# Side-chain swaps in a minibinder for a DUF411 protein

The target is a DUF411 domain-containing protein from Rhizobiaceae.

Target sequence: MKPSVSLSALCLLLTAVTAEASDEVRKIEVFKTQTCACCVAWIARLEKAGFSVEAQDMQAADLIIMKQELGMPADLVSCHTGLVDGYVIEGHVPPEDIRRLLVSGERAIGLAVAGMPIGSPGMEYGSRRDAFDVELVREDGSTAVFASYDERR

Starting minibinder: QKVYAELFAKALKEFKEMLEKRPKLSKEAKRVFELFKELQEKNGGDLRVNLMMLKQTIKEFKKEQ

Here is the predicted structure of the unmutated complex.
């Protein structure tokens, strides 16, 4: 009988042939208050990066409750909350970091950028940028730095 | 900033007074007040964002009958 090694190699090649040619545009649901201008600007950055965005306005009271129920730590809360492929995306997260998480498929609640750092996506005012981190929010609510963006004067 | 912390505390006091004057306000209103109180007590997050959310929340509950 042929050794299982050559059968395993053939199975790996067969899985490579089944390329993901139909990888669809990722849809992000964004929850925000009606009048949030920086939320709208962030959505525009997501769309430019190739995401499909469905925005839903909600009352601020409902939004803060939803963030808590989704497991977002209080110190990472921002103006809007995104949902994509079961991940929570809190605040002005760069689209490239969202895509990196989606490709990794790692277990987590999601990503967060606390507040509204100047120069983060949707907060571009000139060339200035506050230093900020993108935090990976783990299932137990602990965090780790997922990406860091240096201050720019 | 110290200014945002002072404005947040003032807004939270207004919310508390509103809850005390309107005993028919929902359990949701009380739950939301406790969430904002927790944000203040932990000194966590961005005070600008937290103040914006708190002010909008108060406005929303003022419109309830």
């Amino acid at each position: 009988m042929k050794p299982s090694v050559s059968l395993s190699a053939l199975c790996l090649l067969l899985t490579a042939v089944t390329a993901e040619a139909s990888d669809e545009v990722r849809k992000i649901e964004v929850f925000k208050t009606q009048t949030c201008a920086c939320c709208v600007a962030w959505i525009a950055r997501l769309e430019k990066a190739g995401f499909s965005v469905e925005a839903q306005d909600m009352q601020a009271a409902d939004l803060i409750i939803m963030k808590q129920e989704l497991g977002m730590p209080a110190d990472l809360v921002s103006c809007h909350t995104g949902l994509v492929d079961g991940y929570v995306i809190e605040g002005h997260v760069p689209p490239e970091d969202i895509r990196r998480l989606l490709v990794s498929g790692e277990r987590a609640i999601g990503l967060a950028v606390a507040g509204m750092p100047i120069g983060s996506p949707g907060m571009e005012y000139g060339s200035r940028r506050d230093a900020f981190d993108v935090e990976l929010v783990r299932e137990d609510g602990s965090t780790a730095v997922f990406a860091s963006y240096d201050e720019r004067r | 900033q110290k200014v945002y912390a002072e404005l947040f505390a003032k807004a939270l006091k207004e919310f508390k007074e509103m809850l005390e004057k309107r005993p028919k306000l929902s359990k949701e209103a009380k739950r939301v007040f406790e969430l904002f109180k927790e944000l203040q007590e932990k000194n966590g997050g961005d005070l600008r964002v937290n103040l914006m959310m708190l002010k909008q929340t108060i406005k929303e509950f003022k419109k309830e009958q």

All structures and binding outcomes here come from computation, not from experiment.

## Round 1: V49N

The binder's V49, on helix 3, rests against target S78, G115 and M116. What happens with a polar asparagine there?

Prediction: The swap is predicted to be harmless but no gain, so the starting design remains the current lead. N49 keeps S78 and M116 and loses G115, suggesting that this site tolerates a small polar side chain.

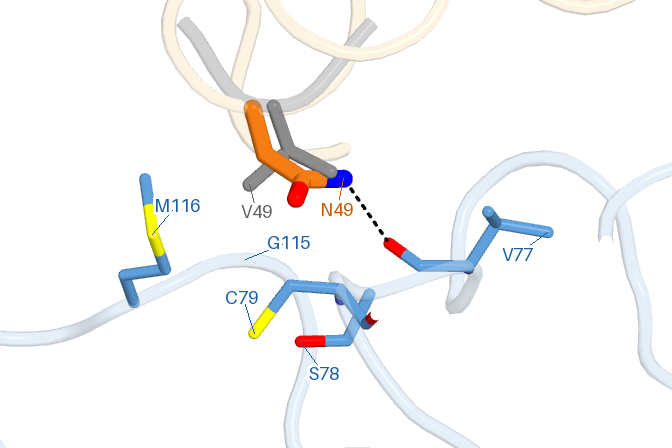
V49N beside target S78, G115 and M116, with the old side chain gray, the new one orange and target residues blue. Each close-up shows one of several predicted models, with close polar atoms joined by dashes; only those that persist from model to model count as bonds in the text.

## Round 2: K21S

K21, on binder helix 1, has no lasting contact with the target. Does shortening it to serine matter?

Prediction: This is expected to be harmless, and the current lead is unchanged. S21 also stays off the target, which probably explains the indifference.

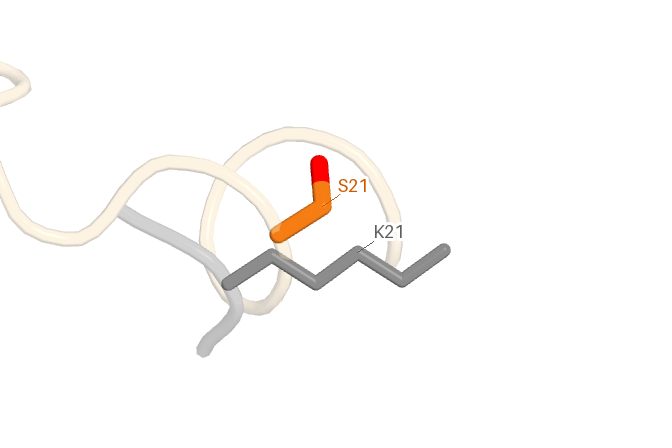
K21S, with no target residue near enough to draw.

## Round 3: F36Y

The ring of binder F36, on helix 2, lies against target I64. What does adding a hydroxyl do?

Prediction: The swap is predicted to be helpful and joins the current lead. Y36 still meets I64, and binder L35 now reaches it too. That extra contact also appeared in round 1 without benefit, so the contacts leave the gain unexplained.

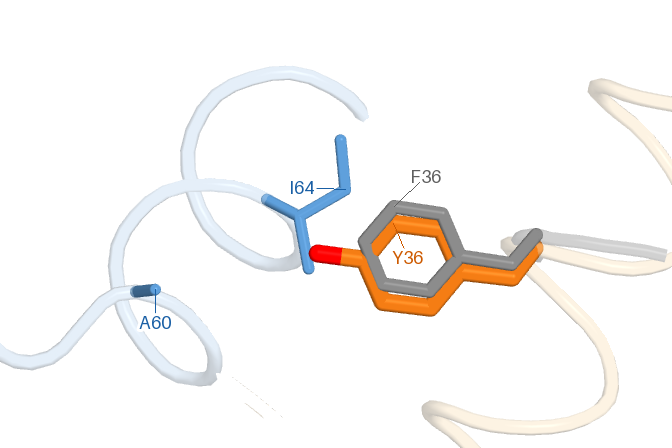
F36Y near target A60 and I64.

## Round 4: V32I

Binder V32, on helix 2, sits against target A61, I64 and I65. How does one more carbon fare?

Prediction: Isoleucine is predicted to be very helpful and is carried forward. It touches the same residues, while binder M53 gains target I64 and binder L35 eases away from I64 and Q68. The longer branch probably fills this hydrophobic patch more snugly.

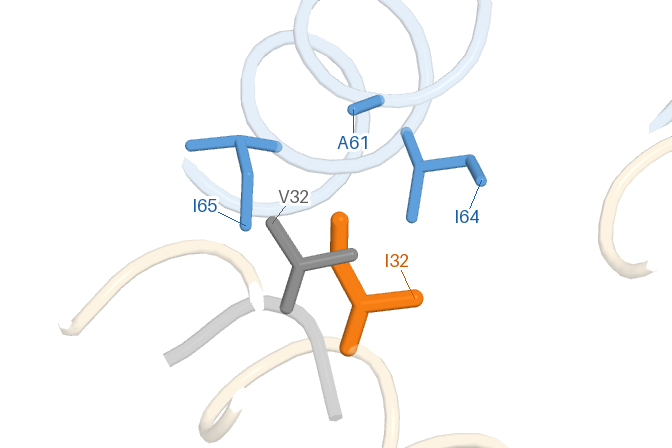
V32I with target A61, I64 and I65.

## Round 5: I32Y+G45H+M53F+E60Y

Binder I32 covers target A61, I64 and I65, and the backbone of loop residue G45 hydrogen-bonds to target D75. On helix 3, M53 meets target A60, L63 and I64, while E60 lies against target Q59 and A60 and hydrogen-bonds to the backbone of A60 and A61. What if all four become aromatic?

Prediction: The set is predicted to be very harmful and is dropped. The model finds no reliable placement for the binder. Crowding is plausible, but no single swap can be blamed.

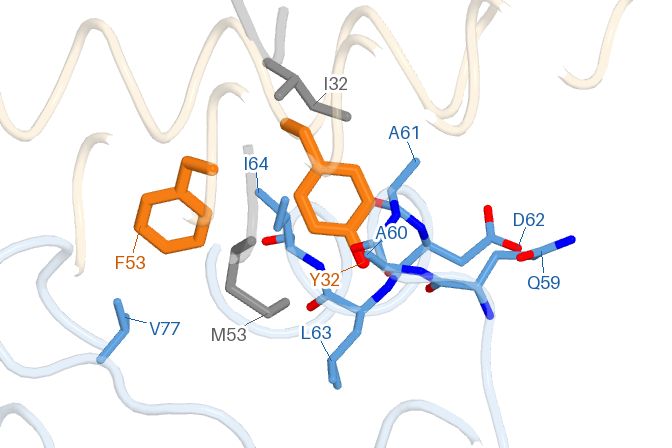
M53F and I32Y laid onto the earlier design's pose, near target A60, A61, L63 and I64.

## Round 6: E60D

Binder E60 hydrogen-bonds to the backbone of target A60 and A61. Can aspartate, with the same charge and one carbon fewer, stand in?

Prediction: The shortening is predicted to be very harmful, so E60 stays. Again no dependable binding pose emerges. Glutamate's reach is probably needed to bring the carboxylate to the backbone NH groups at the start of the target helix.

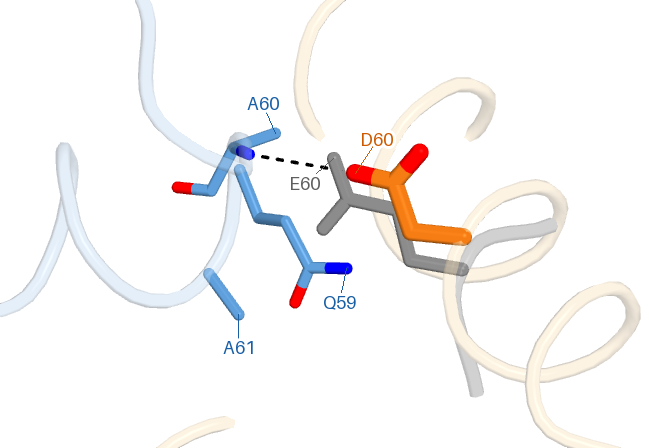
E60D beside target Q59, A60 and A61.

## Round 7: E28K+V49F

On binder helix 2, E28 lies near the like-charged target D62, while binder V49 touches target S78, G115 and M116. What follows from a charge reversal plus a large ring?

Prediction: Together they are predicted to be harmful, and neither is kept. K28 forms a salt bridge with target D62, and F49 adds target V77 and C79 while losing G115. However, binder R31 loses its hydrogen bond to target Q68, and binder M53 leaves target L63. The ring may push neighboring contacts apart, though the swaps are not separated.

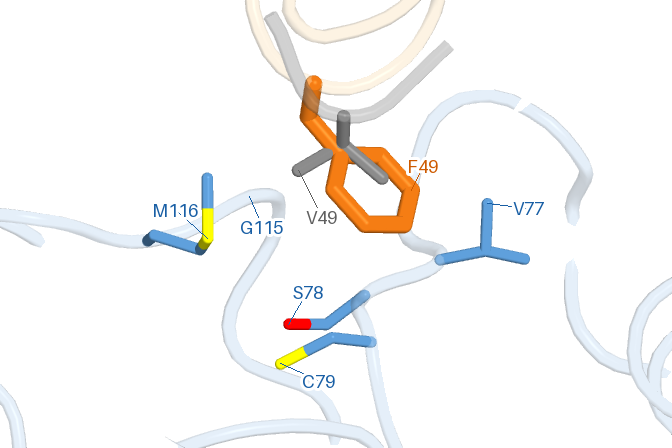
V49F among target V77, S78, C79, G115 and M116.

## Round 8: K27D

Binder K27, on helix 2, makes no persistent target contact. What does an aspartate do here?

Prediction: It is predicted to be very harmful, and the current lead stands. D27 is equally out of touch, and elsewhere binder L35 and T57 actually gain contact with target Q68 and A61, respectively. The contacts do not account for the loss.

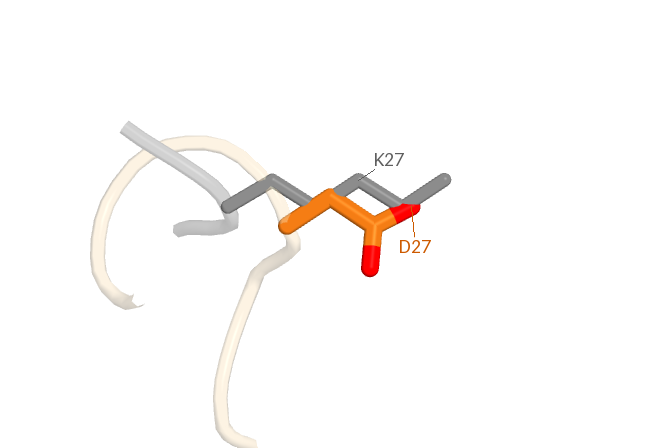
K27D, with no target residue within drawing distance.

## Round 9: G45N+E60W

Binder G45 bonds through its backbone to target D75, and binder E60 bonds to the backbone of target A60 and A61. How do asparagine and tryptophan do in their places?

Prediction: This pair is predicted to be very harmful and is discarded, with no trustworthy pose to inspect. Losing the carboxylate at position 60 could be enough, given round 6, so G45N cannot be judged separately.

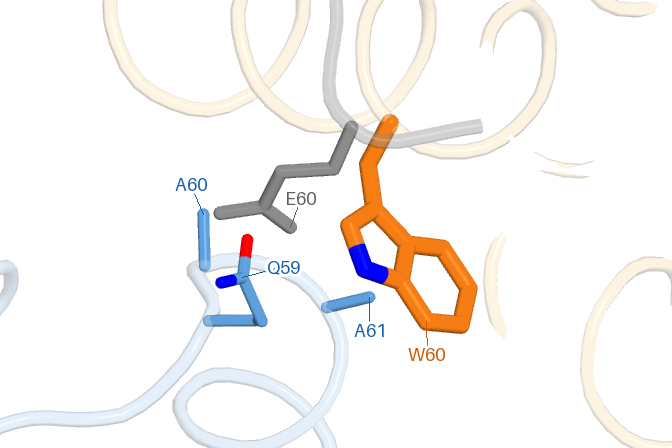
E60W near target Q59, A60 and A61.

## Round 10: I32V+N43R+V49L+T57I

Binder I32 contacts target A61, I64 and I65, and V49 contacts target S78, G115 and M116. The binder's loop residue N43 is free of the target, while T57, on helix 3, grazes target A60, A61 and I64. How do the four swaps add up?

Prediction: The combination is predicted to be harmful and is set aside. L49 adds target V77 and C79, I57 settles on target A60 and A61, and R43 finds no partner. V32 holds only target I65, so undoing round 4 is a likely contributor.

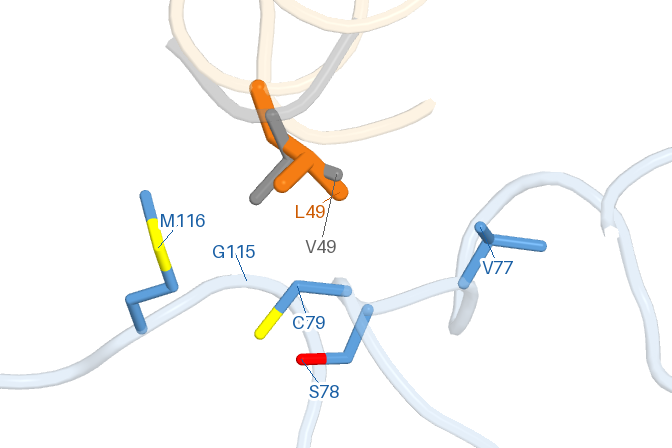
V49L with target V77, S78, C79, G115 and M116.

## Round 11: L35F+G44K+T57E+F61L

Binder L35 only brushes target I64, Q68 and A74, as loop residue G44 does target D75, and T57 does target A60, A61 and I64. Binder F61 rests on target A61. What comes of enlarging the first three and shrinking the last?

Prediction: These swaps are predicted to be very harmful, and none survives. F35, K44 and E57 engage target I64, D75 and A61, respectively, but L61 loses contact and the binder shifts. Binder Y36, L39 and M53 come off target I64, A74 and A60, so the new contacts seem to cost established packing.

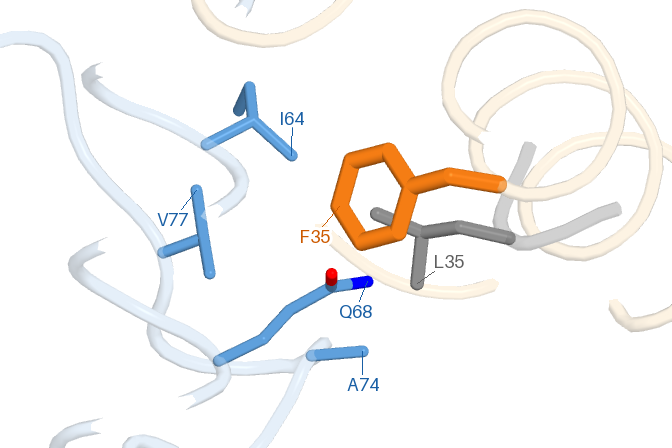
L35F near target I64, Q68, A74 and V77.

## Round 12: K27D+L35I+L51A+T57V

Binder K27 and L51 have no regular target partners. L35 skims target I64, Q68 and A74, and T57 skims target A60, A61 and I64. What is the effect of swapping all four?

Prediction: The group is predicted to be helpful and becomes part of the current lead. V57 now nestles against target A60 and A61, and binder L39 gains target D75. I35 still touches lightly, while D27 and A51 stay clear. Trading threonine's hydroxyl for a methyl plausibly suits the alanines, but no swap is isolated. K27D, very harmful alone in the predictions, is tolerated in this company for reasons the contacts do not reveal.

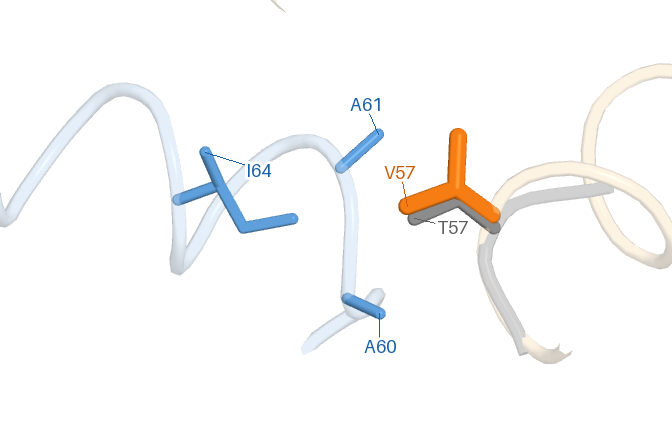
T57V beside target A60, A61 and I64.

## Round 13: E28A+K59E

Binder E28 leans on target I65, close to the negative D62, while binder K59, on helix 3, has no stable contact. What happens when one acid is removed and another added?

Prediction: The pair is predicted to be helpful, and both swaps are kept. A28 just grazes target I65, and E59 has no partner. Binder R31 gains a salt bridge to target E69, and binder G45 and Q56 gain hydrogen bonds to target D75 and T33. Relief of repulsion from D62 is a reasonable explanation, although K59E may contribute.

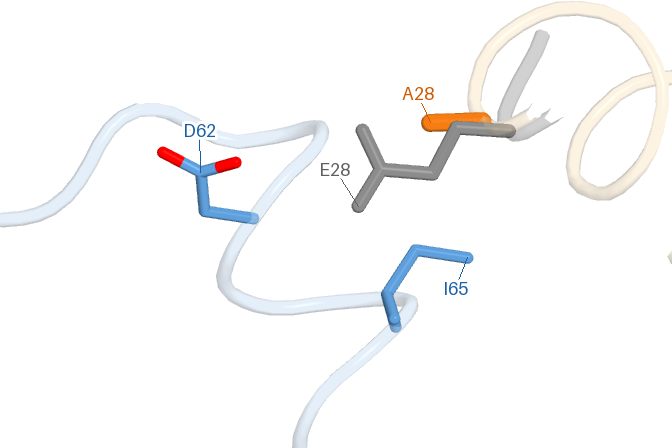
E28A near target D62 and I65.

## Round 14: G45I+M52I+M53Q+Q56H

Binder G45 and Q56 hydrogen-bond to target D75 and T33, respectively. Binder M52 lies on target M116, and M53 on target A60 and I64. Can these positions take different chemistry?

Prediction: The changes are predicted to be harmful, leaving the current lead in place. I45 touches target D75 without the hydrogen bond, H56 loses T33, and I52 hardly reaches M116. Q53 exchanges its hydrophobic contacts for a bond to the backbone of target S78, which apparently cannot offset the combined losses.

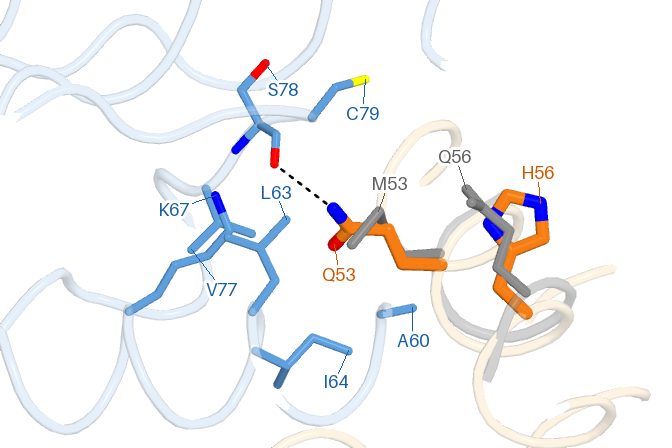
M53Q and Q56H near target A60, L63, I64 and S78.

## Round 15: A5E

A5, on binder helix 1, has no target partner. Does a negative charge there make a difference?

Prediction: The swap is expected to be harmless, with no advantage, and is not adopted. E5 likewise makes no contact, so it probably has little influence on the interface.

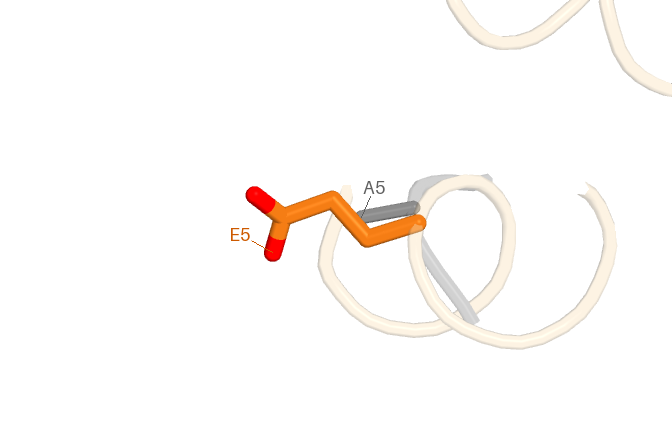
A5E, with no target residue close enough to show.

## Round 16: V3I+M18E

Neither V3 nor M18, both on binder helix 1, keeps contact with the target. What do isoleucine and glutamate change?

Prediction: Both together are predicted to be harmless, and the current lead holds. The new side chains remain off the target, and binder F61 loses target A61 at no evident cost.

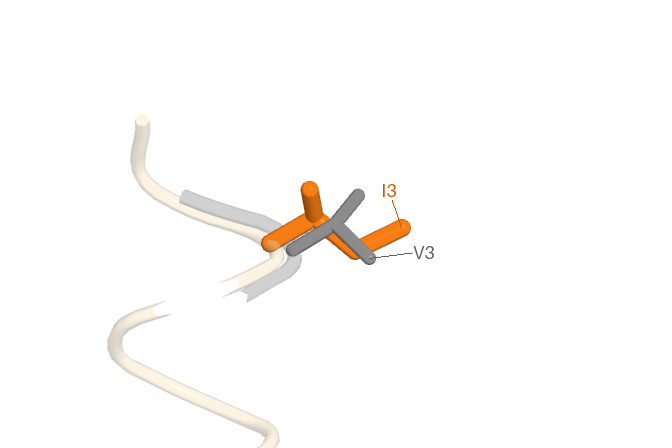
V3I, with no target residue nearby to draw.

## What this target wants from a binder

The best design is the one from round 13, carrying K27D+E28A+V32I+L35I+F36Y+L51A+T57V+K59E. It is predicted to bind far better than the start, with a confidently modelled interface.

Final minibinder: QKVYAELFAKALKEFKEMLEKRPKLSDAAKRIFEIYKELQEKNGGDLRVNAMMLKQVIEEFKKEQ

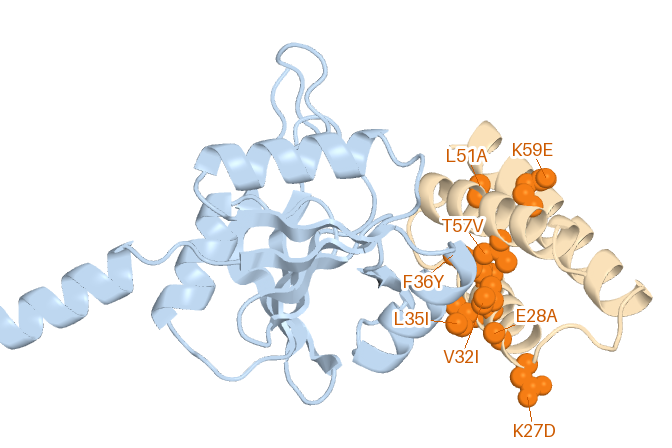
The final complex, with the target pale blue, the binder pale orange and side chains that differ from the start as orange spheres.

The predictions favor closely fitted nonpolar side chains over target A60, A61, I64 and I65. Isoleucine at binder position 32 and tyrosine at 36 have the clearest support, while M53 and V57 complete the patch with less direct evidence. Binder V49 and M52 cover target M116, and position 49 also tolerates asparagine.

Among polar contacts, the predictions most strongly favor glutamate at binder position 60, long enough to reach the backbone of target A60 and A61. The best design also pairs binder R31 with target Q68 and E69, binder K42 and the G45 backbone with target D75, and binder Q56 with target T33. A small neutral residue at binder position 28 appears to suit the neighborhood of target D62.

The predictions argue against replacing binder E60, even with aspartate, and against adding bulk at several interface positions at once. The helix 1 swaps offer no predicted gain, but position 27 shows that a residue without target contacts is not automatically safe to change.